The target is a bacterial cyclophilin TM1367-like domain-containing protein.

Target sequence: MPTITIHIGTQTYEADLYEGKGPMAFYNSLPQEIRMSRWGDEFYGSCSAPVKEDATLRDLYEVGEIAFWPPGNAFCIFFGPTPASSDARPRMASPGVPLGKIKGDTSGLRQLGSSVKATVKKKE

Starting binder sequence: NPKLTADQRAEKLLKWIEIDFEDGTEEQLNHGLSGLRYYFYREGRYEEADEAIEELRKLWEAAQ

Predicted structure:
Amino acid sequence: MPTITIHIGTQTYEADLYEGKGPMAFYNSLPQEIRMSRWGDEFYGSCSAPVKEDATLRDLYEVGEIAFWPPGNAFCIFFGPTPASSDARPRMASPGVPLGKIKGDTSGLRQLGSSVKATVKKKE
Amino acid sequence: NPKLTADQRAEKLLKWIEIDFEDGTEEQLNHGLSGLRYYFYREGRYEEADEAIEELRKLWEAAQ
Repeated sequence: MPTITIHIGTQTYEADLYEGKGPMAFYNSLPQEIRMSRWGDEFYGSCSAPVKEDATLRDLYEVGEIAFWPPGNAFCIFFGPTPASSDARPRMASPGVPLGKIKGDTSGLRQLGSSVKATVKKKE
Repeated sequence: NPKLTADQRAEKLLKWIEIDFEDGTEEQLNHGLSGLRYYFYREGRYEEADEAIEELRKLWEAAQ
């Protein structure tokens, strides 16, 4: 199972990627620096991964999930409800491609501000 | 079927505008409006998408 490191602000997270063409395309595009904007308990930022839409598309996510949002070519990190949510579960602004899940507690992400730089790398 | 309609999603953004208008940014609004267009288009409501988006933007501007 491919694993990545996410350095974001002063914090570091590890995530396991799902199987599939989308997650692998994202993995093979790393490393990247991604300027991320906040949207509720989500960070999103344009990236240069060639992830294509496929049958895995969904807009409802779990806390800790990472995803790709096609309209913005964006890498997304979910850590709680967003402006699109109807309950405590994260909801993307429109359907995206699930990429994987951060291991462990993501509550520290709430301490970051409205914009932040992330460095995303393969974990060796 | 658990999918929300385009009207229900527009209502979510309107509620966010009404509750969080002092703390929200135009970038955050634009992100939500981009997503909302998808749901109107999925229902075949192309002209209504533009009207709903313009209406929500005007309400947000008025709340600033």

All structures and outcomes here are computed predictions, plausible but unverified by measurement.

## Step 1: Gln28 and Leu36

The variant with glutamine 28 to isoleucine and leucine 36 to tyrosine shows greatly reduced predicted binding relative to its parent, the starting binder. In the parent's second helix, Gln28 hydrogen-bonds to the backbone of target Arg38 and lies against target Trp39, while Leu36 only grazes target Ala93. The variant has no reliable placement on the target. Isoleucine cannot make a side-chain hydrogen bond, and tyrosine adds bulk, so either mutation could be responsible.

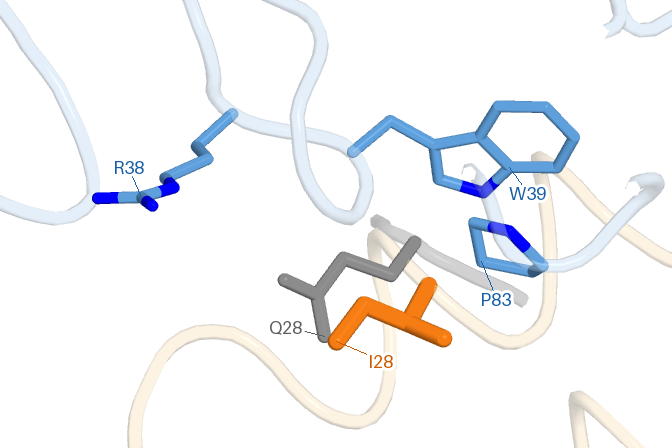
Glutamine 28 to isoleucine, overlaid on the parent's pose, with the old side chain gray, the new one orange, and target Arg38, Trp39 and Pro83 blue. Dashes in these pictures mark polar contacts in a single prediction; only those that persist from model to model count as bonds in the text.

## Step 2: Lys3

Lysine 3 to phenylalanine, in the binder's N-terminal loop, is predicted to favor binding. Lysine has no lasting contact, whereas the phenyl ring rests against target Leu57 and Pro95. Covering this nonpolar patch probably explains the gain, which comes despite the loss of a salt bridge between binder Arg9 and target Asp59. This variant becomes the parent.

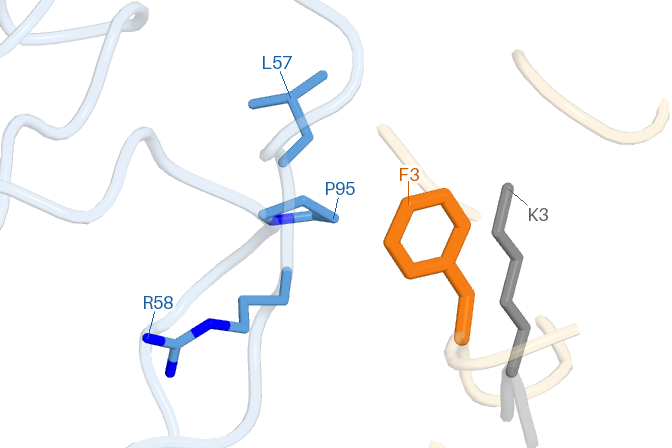
Lysine 3 to phenylalanine beside target Leu57, Arg58 and Pro95, with the old binder overlaid on the new pose.

## Step 3: Tyr38 and Tyr39

In silico, affinity falls far below the parent's with tyrosine 38 to valine and tyrosine 39 to leucine. Both tyrosines extend from helix 2 onto target Ser94 and Pro95, and binder Tyr39 also hydrogen-bonds to target Asp59. No convincing complex emerges for the variant. The smaller aliphatic side chains lack both reach and a hydroxyl, which likely matters, though their costs cannot be separated.

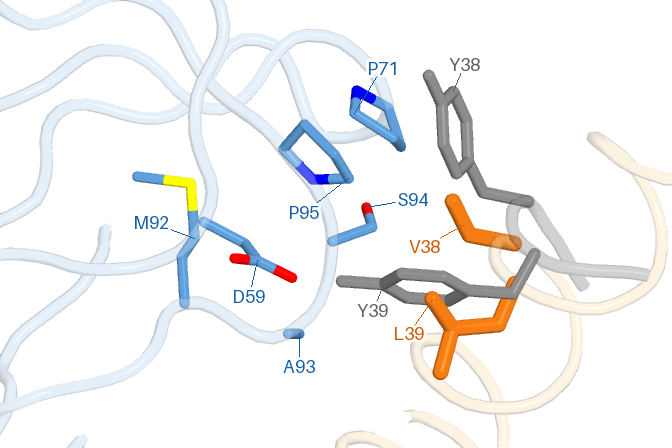
Tyrosine 38 to valine and tyrosine 39 to leucine, overlaid on the parent's pose near target Asp59, Pro71, Ser94 and Pro95.

## Step 4: Pro2 and Trp16

Proline 2 to arginine with tryptophan 16 to valine gives a much weaker predicted binder. Loop position 2 stays peripheral, brushing target Asp59 before and Ala55 and Leu57 after. In helix 1, binder Trp16 lies against target Pro83, which valine scarcely reaches, and binder Phe3 also loses target Leu57. Aromatic faces pair well with proline rings, so removing the indole is a plausible cause.

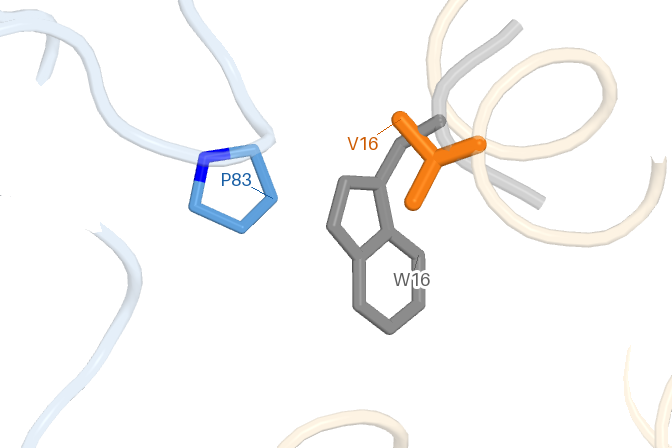
Tryptophan 16 to valine beside target Pro83.

## Step 5: Glu27 and Gly32

With glutamate 27 to serine and glycine 32 to methionine, the binder's modelled hold loosens sharply. In the parent's helix 2, Glu27 hydrogen-bonds to target Ser37, and Gly32 just meets target Trp39. The variant's position on the target is uncertain. Serine may be too short for the bond, or methionine may crowd a space that glycine leaves open for the target's indole.

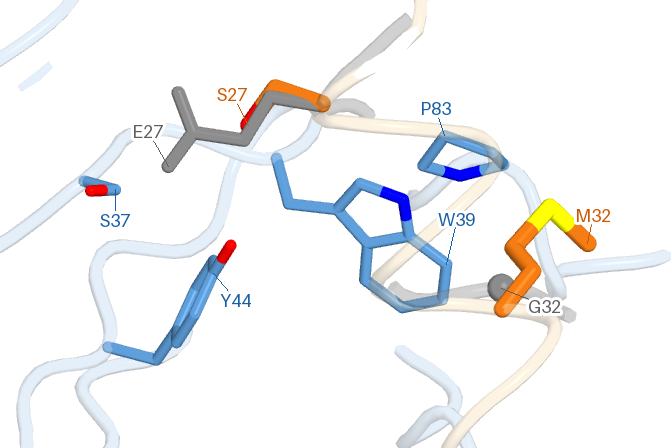
Glycine 32 to methionine and glutamate 27 to serine near target Ser37, Trp39, Tyr44 and Pro83.

## Step 6: Phe3 and His31

For phenylalanine 3 to serine with histidine 31 to asparagine, the predicted verdict is strongly unfavorable. Binder Phe3 covers target Leu57 and Pro95, while His31, in helix 2, nestles among target Trp39, Tyr44, Trp69 and Ala93. With both rings gone, no dependable binding mode remains. The starting design docks without Phe3, which casts suspicion on the loss of histidine from its aromatic surroundings.

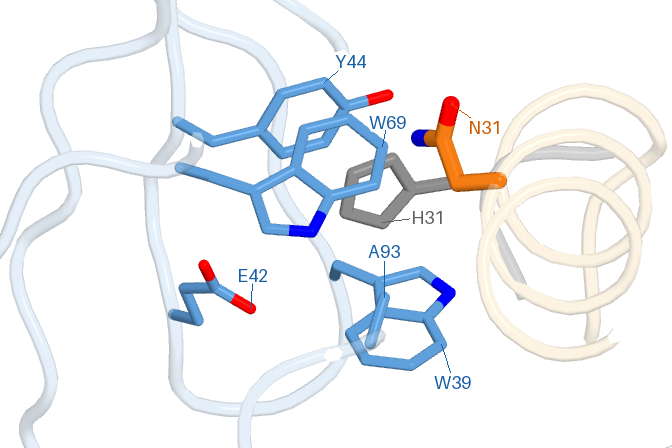
Histidine 31 to asparagine, overlaid on the parent's pose among target Trp39, Tyr44, Trp69 and Ala93.

## Step 7: His31 and Tyr38

The variant with histidine 31 to methionine and tyrosine 38 to asparagine shows much poorer predicted binding. It cannot be placed reliably, so only the old contacts guide us. Flexible methionine may be a poor substitute for a flat ring among the target's aromatics, and asparagine may fall short of target Ser94 and Pro95.

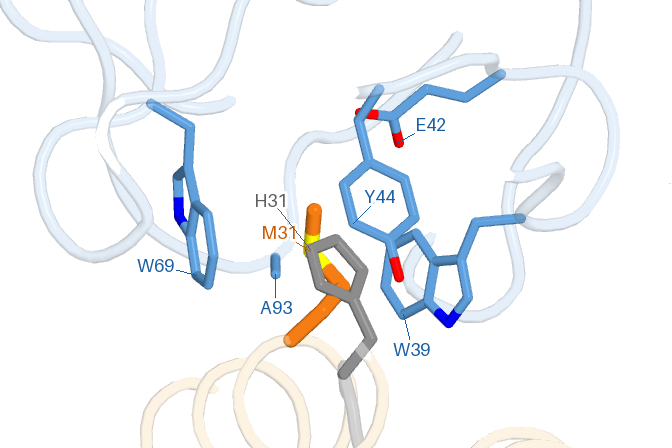
Histidine 31 to methionine near target Trp39, Glu42, Tyr44 and Trp69.

## Step 8: Leu4 and Lys12

Leucine 4 to phenylalanine with lysine 12 to methionine is predicted to disfavor binding. Either residue at loop position 4 leans on target Arg91. In helix 1, Lys12 contacts target Ala84 and Ser86, and methionine keeps only Ser86. Binder Arg9 regains its salt bridge to target Asp59 and bonds to the backbone of target Met92, but binder Phe3 slips off target Leu57. The lost packing may outweigh these polar gains.

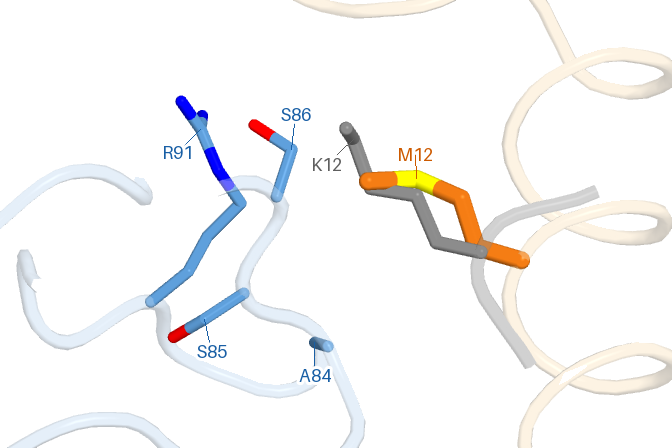
Lysine 12 to methionine near target Ala84, Ser85, Ser86 and Arg91.

## Step 9: Leu4 and Lys12 again

Computed affinity improves over the parent with leucine 4 to isoleucine and lysine 12 to arginine. Binder Ile4 now only skims target Arg91, and Arg12 keeps target Ser86 but not Ala84. Binder Arg9 gains the same bonds as in step 8, although it also nears the like charge of target Arg91. This time binder Phe3 stays on target Leu57 and position 12 remains charged beside a polar loop. Either difference could matter, and the contacts do not settle it. Both mutations carry forward.

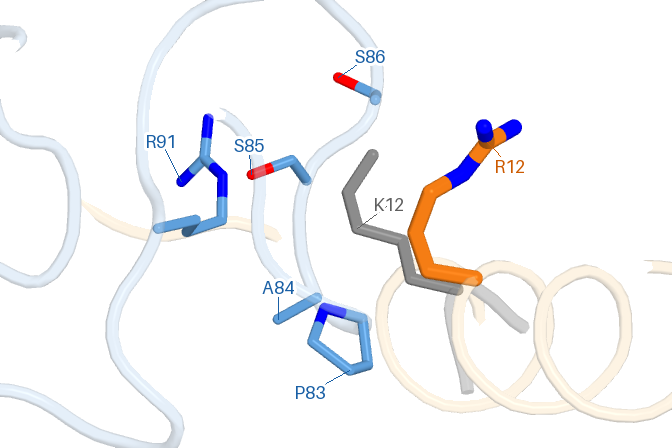
Lysine 12 to arginine near target Pro83, Ala84, Ser86 and Arg91.

## Step 10: Ile19 and Tyr38

Isoleucine 19 to glutamate with tyrosine 38 to lysine makes a stronger predicted binder. Position 19, in helix 1, has no persistent target contact in either form. Binder Lys38 keeps target Ser94 and trades Pro95 for Pro71, suggesting that a long methylene chain can stand in for the ring.

Elsewhere, target Asp59 gains a hydrogen bond from the backbone of binder Ile4 and packing from binder Tyr39. Binder Arg9 loses its bonds to target Asp59 and Met92, and Arg12 replaces it as the positive charge near target Arg91. Neither mutation can be credited alone, and both enter the parent.

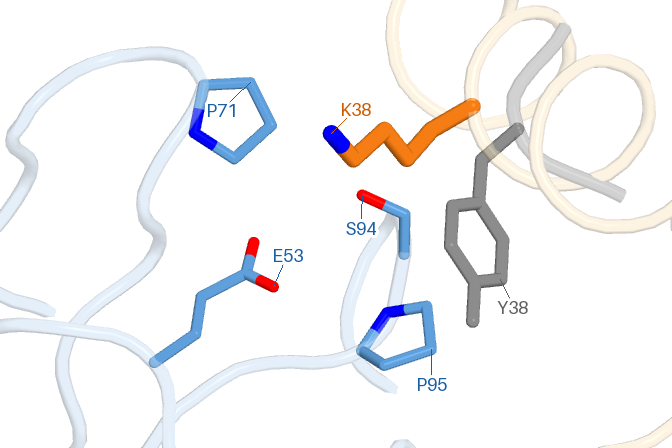
Tyrosine 38 to lysine near target Glu53, Pro71, Ser94 and Pro95.

## Step 11: Ile4 and Gln28

With isoleucine 4 to methionine and glutamine 28 to arginine, the predicted grip slackens greatly. Binder Ile4 contacts target Asp59 and Arg91, and Gln28 fits against target Trp39 with a backbone hydrogen bond. The variant finds no clear docking position. Arginine may be too long for that close fit, although methionine could also unsettle the binder's loop.

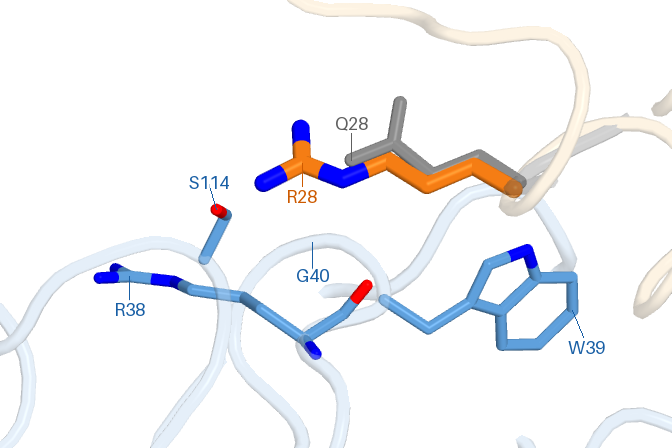
Glutamine 28 to arginine, overlaid on the parent's pose near target Arg38, Trp39, Gly40 and Ser114.

## Step 12: Glu27 and His31

For glutamate 27 to histidine with histidine 31 to valine, the computed verdict is heavily unfavorable. The mutations remove the carboxylate that bonds to target Ser37 and the ring seated among target Trp39, Tyr44 and Trp69, leaving the complex poorly defined. Short, branched valine probably fills that site badly, consistent with the other replacements of binder His31.

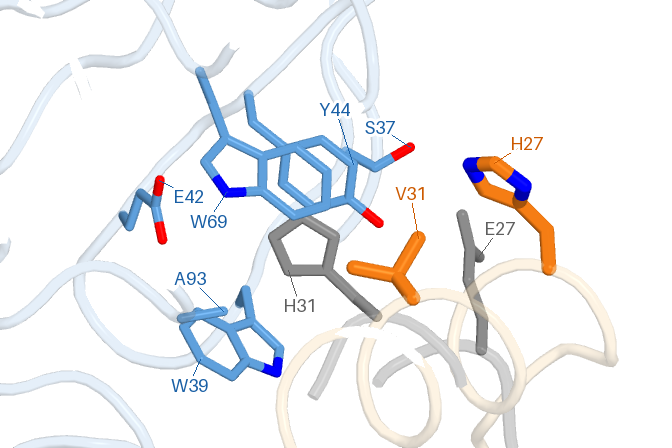
Histidine 31 to valine and glutamate 27 to histidine near target Ser37, Trp39, Tyr44 and Trp69.

## Step 13: Phe3 and Gln28

The variant with phenylalanine 3 to methionine and glutamine 28 to histidine shows a steep drop in predicted binding. In the parent, Phe3 spans target Leu57, Arg58 and Pro95, and Gln28 adjoins target Trp39. The variant has no trustworthy bound arrangement. Histidine is polar but shaped differently from glutamine, so polarity alone may not suffice here, though losing the phenyl ring could contribute.

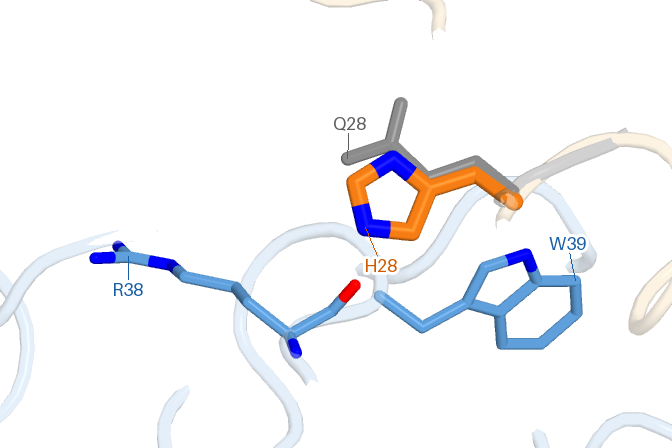
Glutamine 28 to histidine, overlaid on the parent's pose beside target Arg38 and Trp39.

## Step 14: Arg9 and Ser34

Arginine 9 to leucine with serine 34 to threonine is predicted to favor binding. In helix 1, Leu9 keeps arginine's contact with target Ala84 but gives up a hydrogen bond to the backbone of target Ala93. In helix 2, Thr34 sits against target Trp69, which serine hardly reached. Binder Arg12 gains a bond to the backbone of target Ala84, binder Arg42 meets target Pro95, and binder His31 loses target Ala93. Better nonpolar fit, from leucine or from threonine's extra methyl, may explain the result. Both mutations are kept.

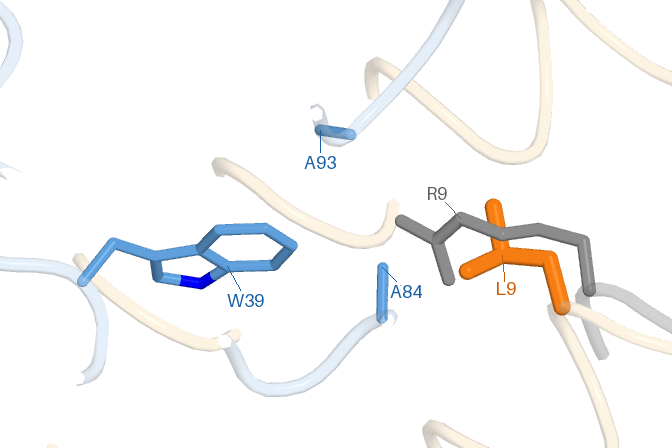
Arginine 9 to leucine near target Trp39, Ala84 and Ala93.

## Step 15: Phe3 and Glu27

In silico, affinity is about on par with the parent after phenylalanine 3 to leucine and glutamate 27 to aspartate. Binder Leu3 retains target Arg58 and Pro95 and exchanges Leu57 for Asp59. The shorter Asp27 loses the bond to target Ser37 and merely brushes target Tyr44. This suggests that the bond is dispensable and that another hydrophobic residue can serve at position 3. The parent is unchanged.

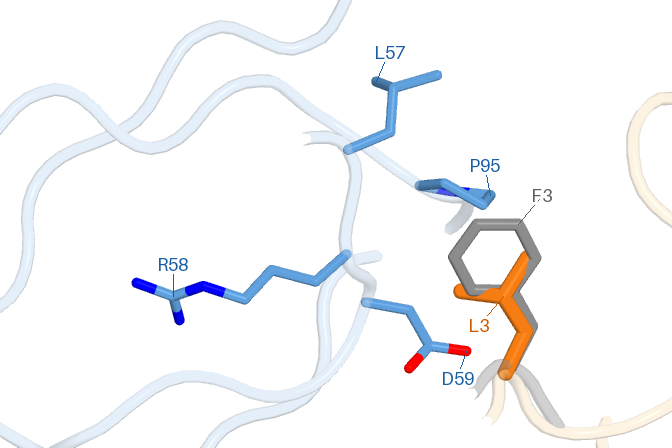
Phenylalanine 3 to leucine near target Leu57, Arg58, Asp59 and Pro95.

## Step 16: Phe21 and Gly24

With phenylalanine 21 to glycine and glycine 24 to isoleucine, the modelled hold tightens. These positions, in helix 1 and the following loop, make no sustained target contact before or after, so direct contacts do not explain the gain. Binder Leu13 and Trp16 now reach target Trp39, while binder Arg42 leaves target Pro95. A reshaped turn may shift how helix 1 meets the target. The pair carries forward.

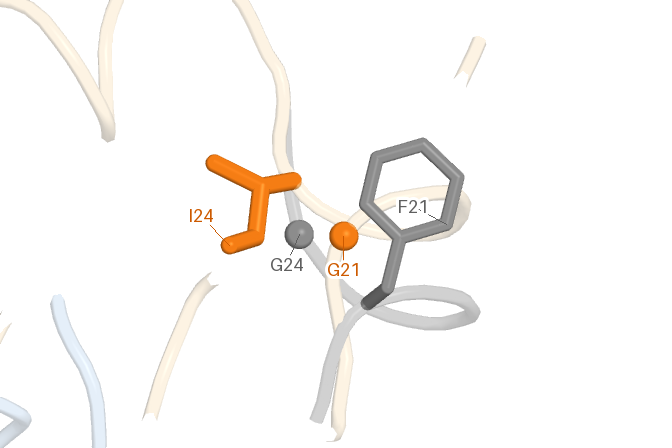
Phenylalanine 21 to glycine and glycine 24 to isoleucine, with no target residue near enough to draw.

## Step 17: Arg12 and Gly35

For arginine 12 to histidine with glycine 35 to leucine, the binding prediction is very unfavorable. Binder Arg12 bonds to the backbone of target Ala84 and rests on Ser86, while Gly35, in helix 2, lightly meets target Trp69, Ala93 and Ser94. The variant settles into no definite pose. Leucine may wedge the helix away from the target, and histidine lacks arginine's reach.

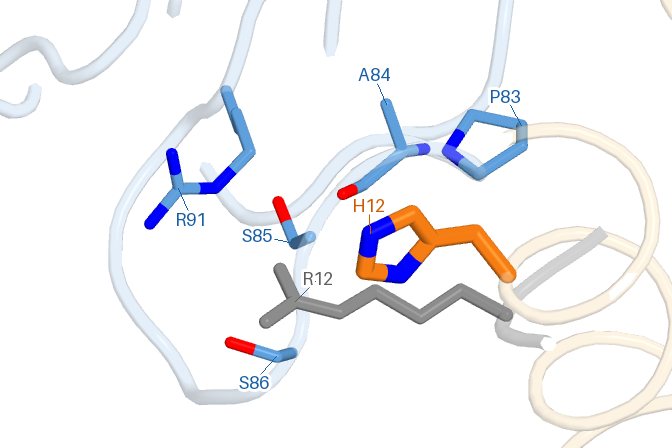
Arginine 12 to histidine near target Pro83, Ala84, Ser86 and Arg91.

## Step 18: Ile4 and Trp16

The variant with isoleucine 4 to tryptophan and tryptophan 16 to methionine shows far weaker predicted binding. Binder Ile4 sits by target Asp59 and Arg91, and Trp16 bridges target Trp39 and Pro83. The new contacts cannot be assigned with confidence. An indole may overfill position 4, while methionine, like valine earlier, offers no broad face at position 16.

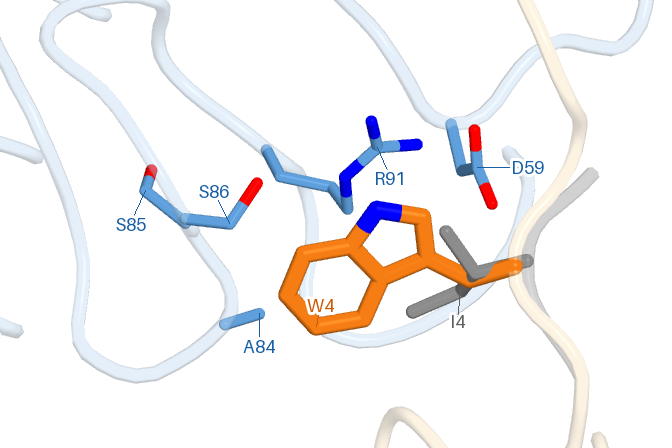
Isoleucine 4 to tryptophan, overlaid on the parent's pose near target Asp59, Ala84, Ser86 and Arg91.

## Step 19: Arg12 and His31

Arginine 12 to phenylalanine with histidine 31 to phenylalanine is predicted to disfavor binding strongly. No well-defined complex results. At binder position 12, a phenyl ring cannot hydrogen-bond to target Ala84. At position 31 it preserves aromaticity but is larger and lacks histidine's nitrogens, which may matter among target Trp39, Tyr44 and Trp69. The parent stands.

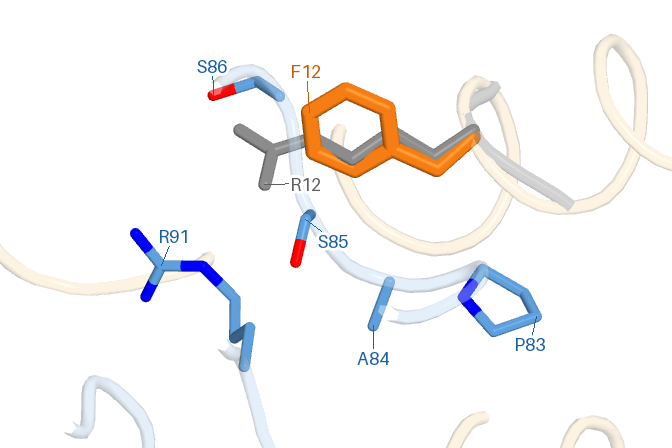
Arginine 12 to phenylalanine, overlaid on the parent's pose near target Pro83, Ala84, Ser86 and Arg91.

## What the predictions favor

The best design overall comes from step 16. It has a confidently modelled interface and is predicted to bind far better than the start. It carries Phe3, Ile4, Leu9, Arg12, Glu19, Gly21, Ile24, Thr34 and Lys38.

Final binder sequence: NPFITADQLAERLLKWIEEDGEDITEEQLNHGLTGLRKYFYREGRYEEADEAIEELRKLWEAAQ

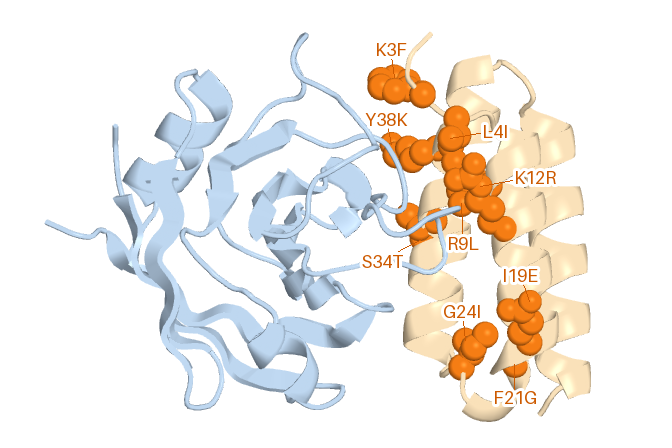
The final complex, with the target pale blue, the binder pale orange, and side chains that differ from the start as orange spheres.

The predictions favor a close fit around target Trp39, Tyr44 and Trp69. Binder helix 2 supplies glutamine at 28, histidine at 31 and threonine at 34. Helix 1 adds leucine at 13 and a broad tryptophan ring at 16, which also covers target Pro83.

Around this center, a hydrophobic residue at binder position 3 suits the patch by target Pro95, and phenylalanine there is the only gain shown by a lone mutation. The other preferences are inferred from pairs and from contacts: medium aliphatic residues at binder positions 4 and 9, a long hydrogen-bond donor at 12 for the loop around target Ala84, a long side chain at 38, and tyrosine at 39 to reach target Asp59. The turn between the binder's helices may also matter without touching the target.

The predictions argue against replacing binder Gln28 or His31, shrinking Trp16, shortening the side chains at 38 and 39, or adding bulk at Gly32 and Gly35, where the helix appears to need room to lie close to the target.